# Fitting a minibinder to a plant dienelactone hydrolase domain

How does a small protein cover greasy side chains when charges and exposed backbone lie right beside them? Burying nonpolar surface is favorable, but a polar group stripped of water needs a new partner. That is the problem at this site on a dienelactone hydrolase domain-containing protein from a flowering plant (Magnoliopsida).

Target sequence: MLSSQCFENPPSKSTAASGGGSVQEIGGLTAYINGPPDSKIAILCIHDVFGFETPNLRKLADKAAAAGYFVVVPDFFYGDPYDPSNPHFDREAWFSKHNTVKGFEDAKAVIAALKSKGISAIGATGYCWGGMVSVKLAGTDEIKAAVVSHPGPITEDEINEIKAPTAILGAEFDSIFPAEKLKQFEQMLSTKYEVDSMVKVFPGVEHGWTMRYNYEDESAVKSAQEAHDDMFNWFIKYVK

Starting 70-residue minibinder: MKLKDSTVDYFQQLILFFLFTVADEFNPDFDPADASPEEAREILEEFGRKYFGDTEEGKQFIEFVREYYS

In silico complex, binder last:
């Protein structure tokens, strides 16, 4: 298991709708949406194992909407997020059911629906499980840019397939995606002259720091916001 | 040897599953936030042997883990 901070601080289910967003179906998935309805630019937010209702993810989505993006947070788990509070939760069955190959196909269906409504440029931002989906998307022509935050394991082949400008944001303390792997992938990406990339290791943080922070902890909030700001700067550059 | 894309995806998710949810229950001295790549590789190899036994899939998983966490 990850450190006690990661597991004893899972996001609570959101009481949200306070940020002006709504829930509707897009591309066959239930999704939280926000932002200008006539925008031509969108951000696709791909959640971690805790699903699309987590409050810090919704706060980031609302911030992106306020910045002028049409923002979509699809429910990739169909109402069945990972539930650490249940000691009898069947973790193996859950991971077998919720795989990134299906997540990638579902993300493409959402992207097609967004394009059919007039969106012309999409950035994908993914966290942990969603980072693995985002890397797959970065290997396609479907998106303008990717931001991959503390992903699950991703392979050299997936890195070599990247076509879109991609930022990879990792934690100093992460056994799932170690800082040494980030250095390896930075070296690989530096040889891909046709694709802009950024690889950054954030000191003093653990896997999940961008989404699973305690909002009352100012230091943790600042660390998460630094990564969120890097995401926005990346999308300002490429999602046009 | 090149693995099928579906096998690679399965192994990636199995590694995520184990390290995220099970590893410290498997070895109480393991700290997923502080583990080195070598420590992650060792616990994943031990898990792979117990989970797959002496099967071809188990050998493939252990080889995948060794390469990934080299």
């Amino acid at each position: 298991m990850l450190s006690s901070q990661c597991f004893e601080n899972p996001p609570s289910k959101s009481t949200a709708a306070s940020g002006g967003g709504s829930v509707q179906e897009i591309g066959g998935l239930t999704a939280y949406i926000n932002g200008p309805p006539d925008s031509k630019i969108a951000i696709l937010c791909i959640h971690d194992v805790f699903g699309f209702e987590t409050p810090n993810l919704r706060k980031l989505a609302d911030k992106a909407a306020a910045a002028g993006y049409f923002v979509v947070v699809p429910d990739f788990f169909y109402g069945d997020p990972y539930d650490p509070s249940n000691p009898h939760f069947d973790r193996e069955a859950w991971f077998s059911k919720h795989n990134t190959v299906k997540g990638f196909e579902d993300a493409k269906a959402v992207i097609a629906a967004l394009k059919s409504k007039g969106i012309s440029a999409i950035g994908a931002t993914g966290y942990c499980w969603g980072g693995m989906v985002s890397v797959k998307l970065a290997g396609t022509d479907e998106i303008k840019a990717a931001v991959v935050s503390h992903p699950g394991p991703i392979t050299e082949d997936e890195i070599n397939e990247i076509k879109a400008p991609t930022a990879i944001l990792g934690a100093e303390f992460d056994s799932i995606f170690p800082a040494e792997k980030l250095k390896q992938f930075e070296q690989m990406l530096s040889t891909k002259y046709e694709v802009d990339s950024m690889v950054k290791v954030f000191p003093g943080v653990e896997h999940g720091w961008t989404m699973r922070y305690n909002y009352e902890d100012e230091s943790a909030v600042k660390s998460a916001q630094e990564a969120h700001d890097d995401m926005f700067n990346w999308f300002i550059k490429y999602v046009k | 040897m090149k693995l099928k894309d579906s096998t690679v995806d399965y192994f990636q998710q199995l590694i995520l599953f184990f390290l995220f949810t099970v590893a410290d229950e498997f070895n109480p001295d393991f700290d997923p936030a502080d583990a080195s790549p070598e420590e992650a590789r060792e616990i994943l190899e031990e898990f792979g042997r117990k989970y797959f036994g002496d099967t071809e899939e188990g050998k493939q998983f252990i080889e995948f883990v060794r390469e990934y966490y080299s």

All structures and binding effects here are model predictions, not experimental findings. Each variant is built on the best design so far, the template, and compared with it. Residues belong to the binder unless marked as the target's.

## F20->Q + T21->L + A23->F

How do these helix 1 substitutions alter the interaction? It is predicted to be greatly diminished. In the template, F20 rests against target V49, F50 and I176, T21 meets target Y82 and R91, and A23 has no steady partner. The variant cannot be placed reliably, and no single substitution can be blamed.

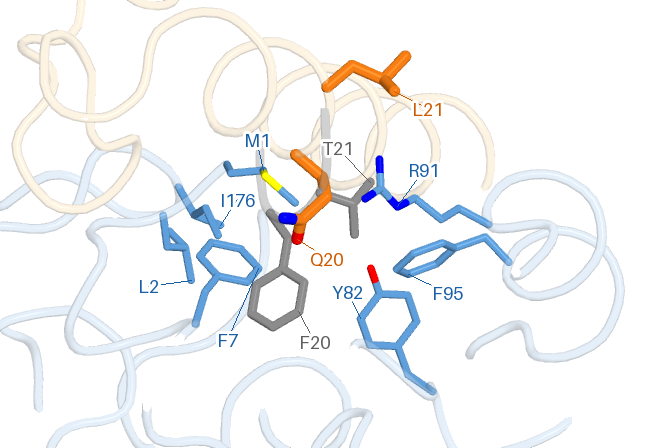
F20->Q and T21->L overlaid on the template's pose near target Y82, R91 and I176, with old side chains gray, new ones orange and target residues blue. The close-ups each come from a single predicted structure, whose polar contacts are dashed; the text counts only contacts that most of the models share.

## Q12->M

What does methionine at this helix 1 position do to binding? It leaves predicted binding about as is. Q12 hydrogen-bonds to target E158 and the backbone of target P153, whereas M12 lies against target P153, I154 and T155. Nonpolar contact may offset the lost bonds.

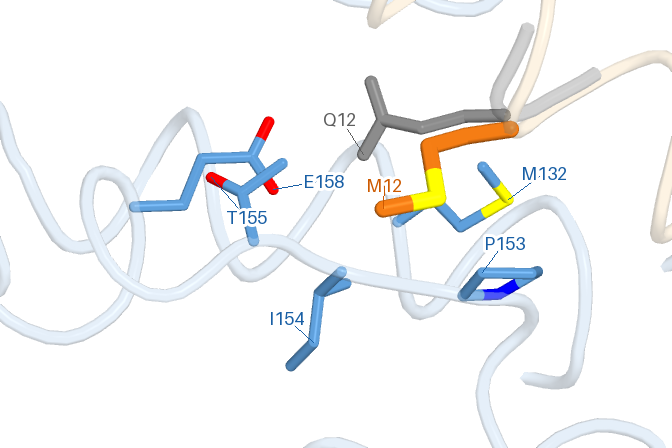
Q12->M beside target P153, I154, T155 and E158.

## Y69->L

Does leucine here in helix 3 outperform the template? No, it is predicted to underperform badly. Y69 touches target P178 and hydrogen-bonds to the backbone of target I176. Leucine has neither ring nor hydroxyl, which may be why no dependable binding arrangement emerges.

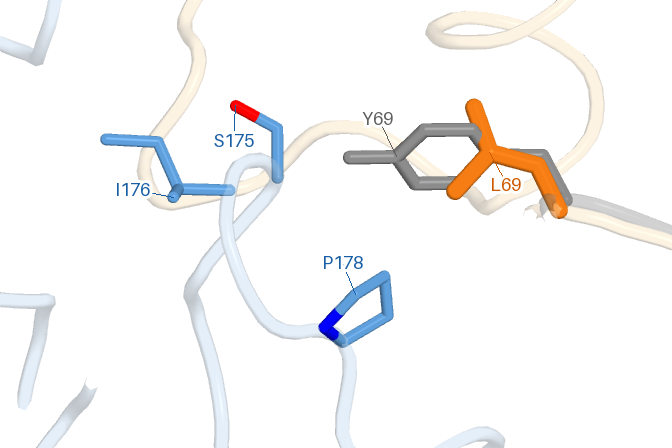
Y69->L overlaid on the template's pose near target S175, I176 and P178.

## F18->Y

How does adding a hydroxyl to this helix 1 ring affect the interaction? The modelled interaction is essentially unaltered. Neither ring touches the target consistently, and a new contact between V22 and target R91 brings no clear benefit.

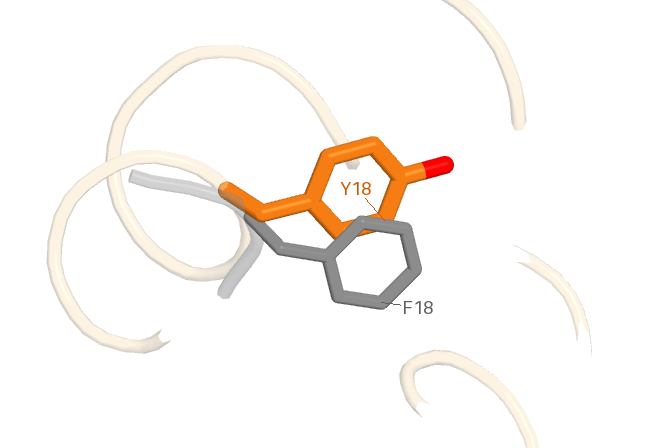
F18->Y, with no target residue close enough to draw.

## E25->S + A35->L + Y69->A

How does this trio change binding? It sharply erodes predicted binding. It removes the side chain that salt-bridges helix 1 to target R91, enlarges a loop residue grazing target S175, and strips away the Y69 ring. The variant's placement is uncertain. Losing Y69 might be enough, given the leucine result.

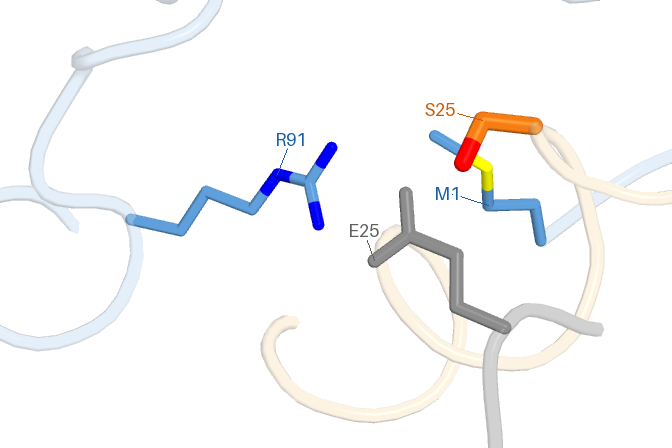
E25->S overlaid on the template's pose near target M1 and R91.

## A33->Q

Does glutamine in this loop beat the template? No, they are predicted to perform alike. Both residues lean on target E206, and the longer polar side chain finds no additional partner.

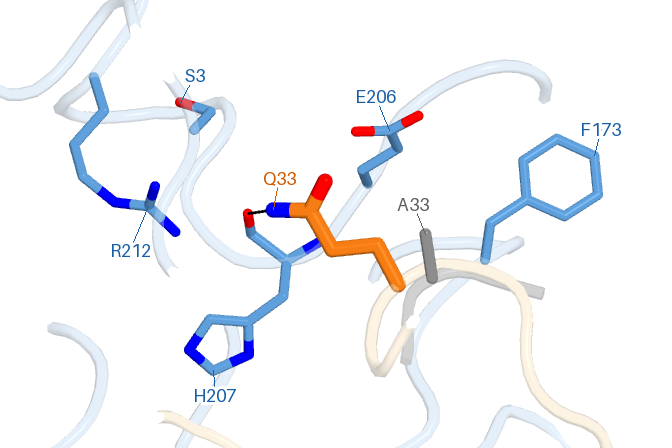
A33->Q near target F173, E206 and H207.

## K2->I + F20->V + Y68->L

What happens to the interaction with these three aliphatic residues? It is greatly diminished in the model, with no trustworthy placement. In the template, K2 near the chain's start pairs with target D157, F20 covers a nonpolar patch, and Y68 in helix 3 meets target P153, I154 and K181. Any of these could matter.

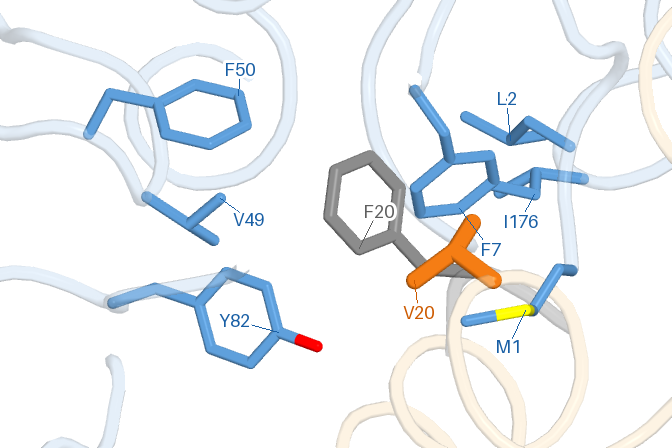
F20->V overlaid on the template's pose near target V49, F50 and I176.

## D24->I

How does replacing this helix 1 acid change binding? It severely erodes predicted binding, leaving no reliable arrangement for the complex. D24 has no steady target contact in the template, so the contacts do not explain the result.

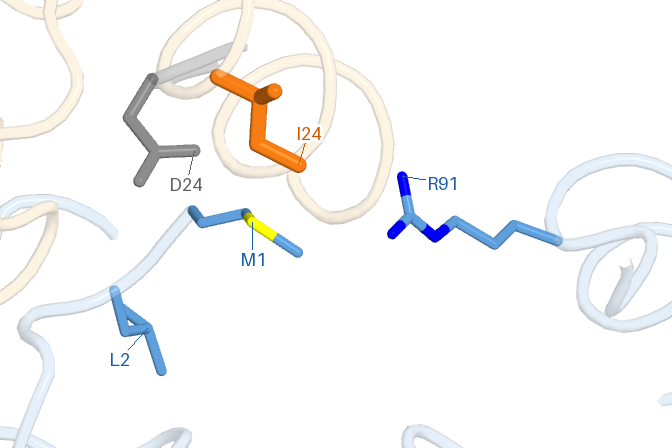
D24->I overlaid on the template's pose near target M1, L2 and R91.

## L16->W + P37->H + Y68->V

Does this variant, altered in each helix, outperform the template? No, it is predicted to fall far short and cannot be positioned reliably. L16 nestles against target C128, W129 and I176, while P37 touches target P178. Tryptophan may crowd its site and valine may lack the reach of Y68, but the effects cannot be separated.

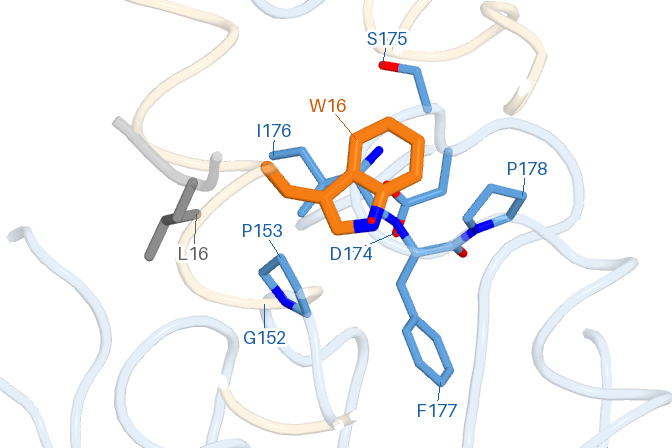
L16->W overlaid on the template's pose near target P153, I176 and F177.

## Q13->N

How does shortening this helix 1 amide alter the interaction? The predicted interaction is enhanced. N13 keeps glutamine's contacts with target N99 and T100, including the hydrogen bond to the latter's backbone. It also touches target F95 and gains a hydrogen bond to target T100, suggesting a better fit here. This variant becomes the template.

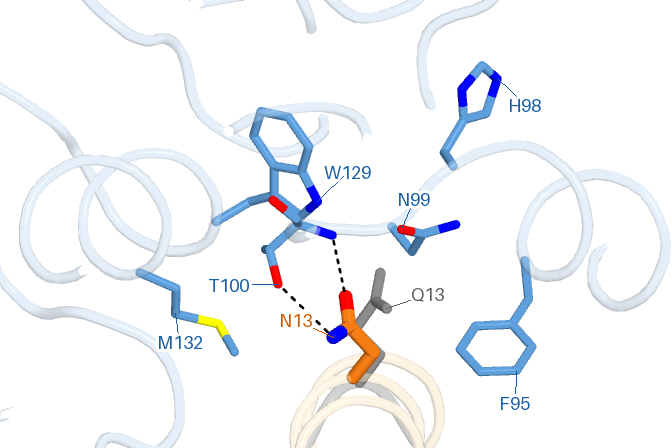
Q13->N beside target F95, N99 and T100.

## V8->N + N13->E + D24->E

What do these helix 1 substitutions do to binding? They erode computed binding heavily. V8 and D24 only brush the target beforehand, but N13 makes hydrogen bonds that E13 lacks. The binder shifts, and L16 leaves target C128 and W129. An acid may suit position 13 poorly, though it is not tested alone.

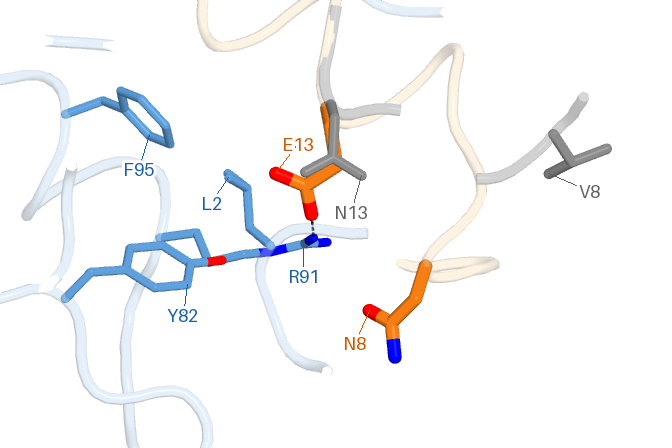
N13->E and V8->N near target Y82, R91 and F95, with the old binder overlaid on the new pose.

## Y51->K

Does lysine here in helix 2 outperform the template? Yes, by a large predicted margin. Tyrosine only grazes target E92, while lysine forms a salt bridge with it, the likely source of the gain. L16 also reaches target F95, although N13 loses its bond to the backbone of target T100. K51 is carried forward.

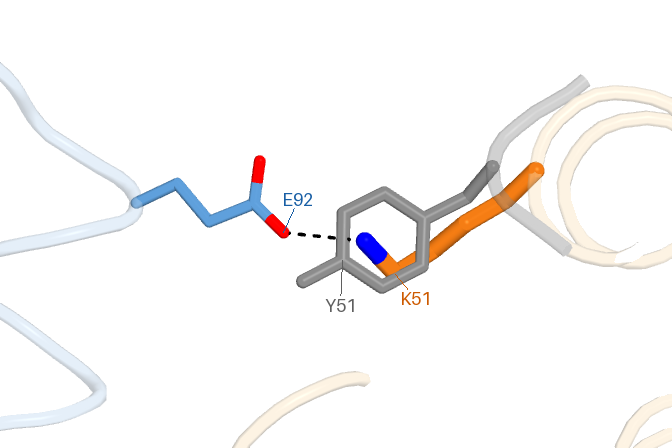
Y51->K beside target E92.

## F17->H

How does a more polar ring in helix 1 alter the interaction? It is predicted to stay much the same. Histidine loses contact with target E92 but still lies against target R91 and F95, which may be sufficient.

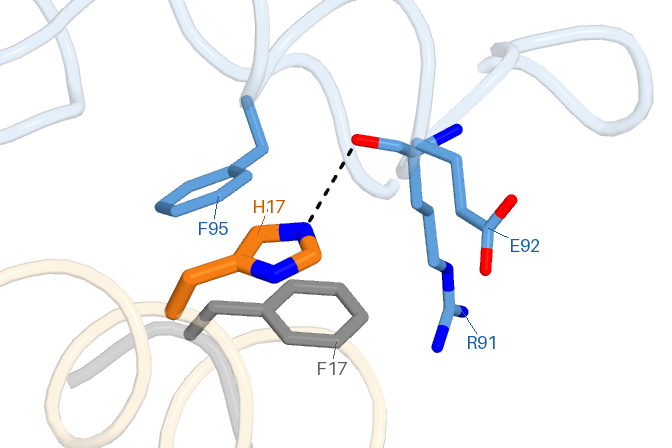
F17->H beside target R91, E92 and F95.

## N13->Q + F20->L + D34->R

How does this combination change binding? It boosts predicted binding. In the loop, where D34 has no steady partner, R34 lies against target F173 and salt-bridges to target E206. L20 gives up target V49 and F50, among others, keeps target I176 and reaches target L2 and F95. The restored Q13 hydrogen-bonds to the backbone of target F95 and H98. Charge pairing, nonpolar fit and hydrogen bonding could each contribute, and all three substitutions enter the template.

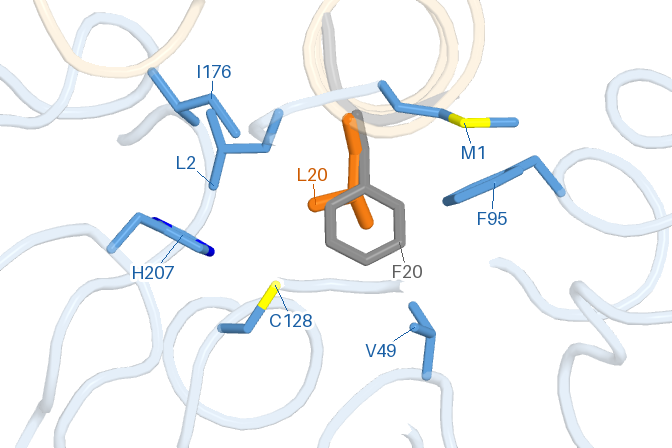
F20->L among target L2, V49, F95 and I176.

## L19->F + P32->A + Y69->F

Does this variant bind better than the template? No, it is predicted to underperform. F19 in helix 1 still meets target I176, but loop residue A32 loses proline's contact with target M1. F69 stays on target P178 without the hydroxyl that bonds to the backbone of target S175. Either loss could contribute, as could L20 leaving target I176.

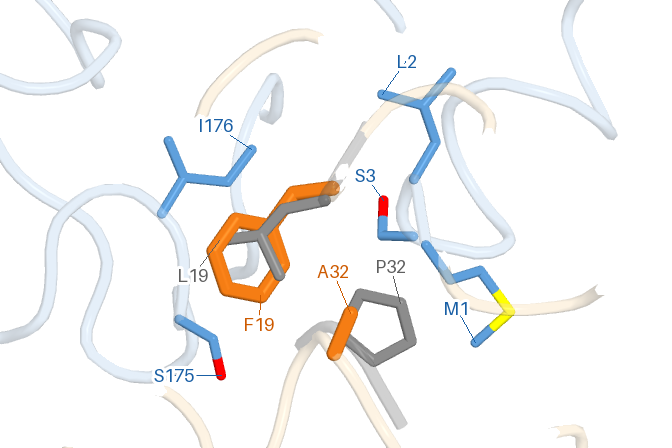
P32->A and L19->F near target M1, S175 and I176.

## F17->L

How does removing this helix 1 ring affect the interaction? The computed interaction is about unaltered. Leucine touches target R91, E92 and F95 just as phenylalanine does, so aromaticity seems dispensable here.

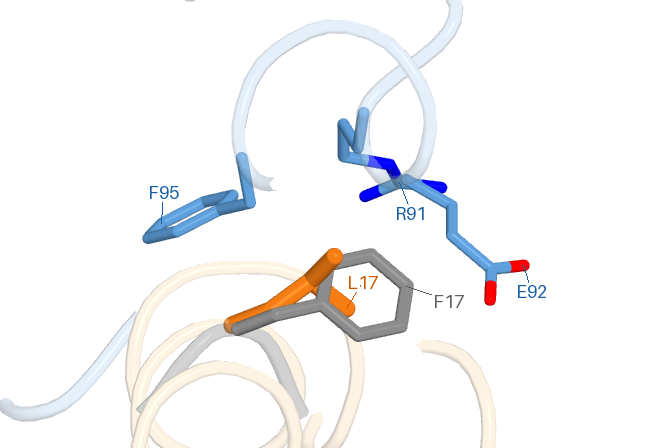
F17->L beside target R91, E92 and F95.

## D9->A

What does trimming this helix 1 acid do to binding? It leaves predicted binding roughly as is. D9 touches target V101 and salt-bridges to target K136, but also sits near the negative target E158. Alanine removes attraction and repulsion together, and the two may cancel.

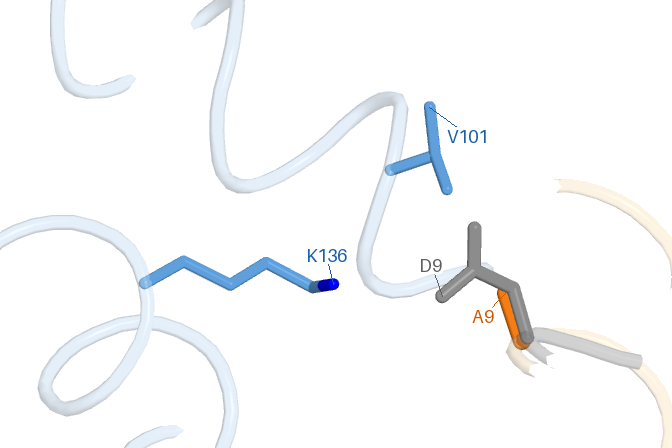
D9->A near target V101 and K136.

## Q13->Y + F30->N + P32->K

Do these helix 1 and loop substitutions improve on the template? No, the variant is predicted to underperform. The binder shifts, with Y13 against target R91, W94 and F95 and without glutamine's original hydrogen bonds. F30 skims target S175 and the P32 backbone bonds to it, but neither replacement holds a steady contact. The bulky tyrosine or the loosened loop may be responsible.

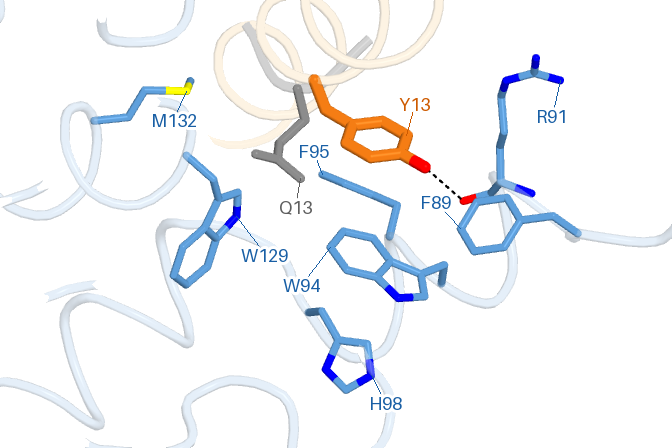
Q13->Y among target R91, W94, F95 and H98.

## What this target wants

The best design carries F20->L + D34->R + Y51->K, with glutamine back at position 13. It is predicted to bind far better than the start, and its interface is modelled with confidence.

Final sequence: MKLKDSTVDYFQQLILFFLLTVADEFNPDFDPARASPEEAREILEEFGRKKFGDTEEGKQFIEFVREYYS

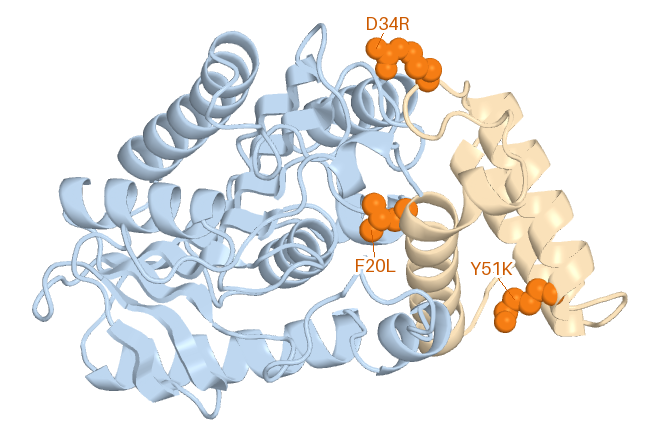
The whole final complex, with the target pale blue, the binder pale orange and side chains that differ from the start as orange spheres.

The predictions favor a nonpolar face on helix 1, with L16, L19 and L20 gathered around target I176. Nearby, position 17 accepts phenylalanine, histidine or leucine. Position 13 does best with a neutral amide that can hydrogen-bond to the target's backbone. In helix 3, Y68 and Y69 combine ring contacts with hydrogen bonds, though only position 69 is tested alone.

Around this core, the predictions favor positive charges facing target acids: K51 opposite target E92 most clearly, and R34 opposite target E206 as part of a combination. They argue against leucine at 69 and isoleucine at 24. With less certainty about the cause, they also disfavor combinations that shrink Y68, enlarge L16, replace P32, or put glutamate or tyrosine at 13.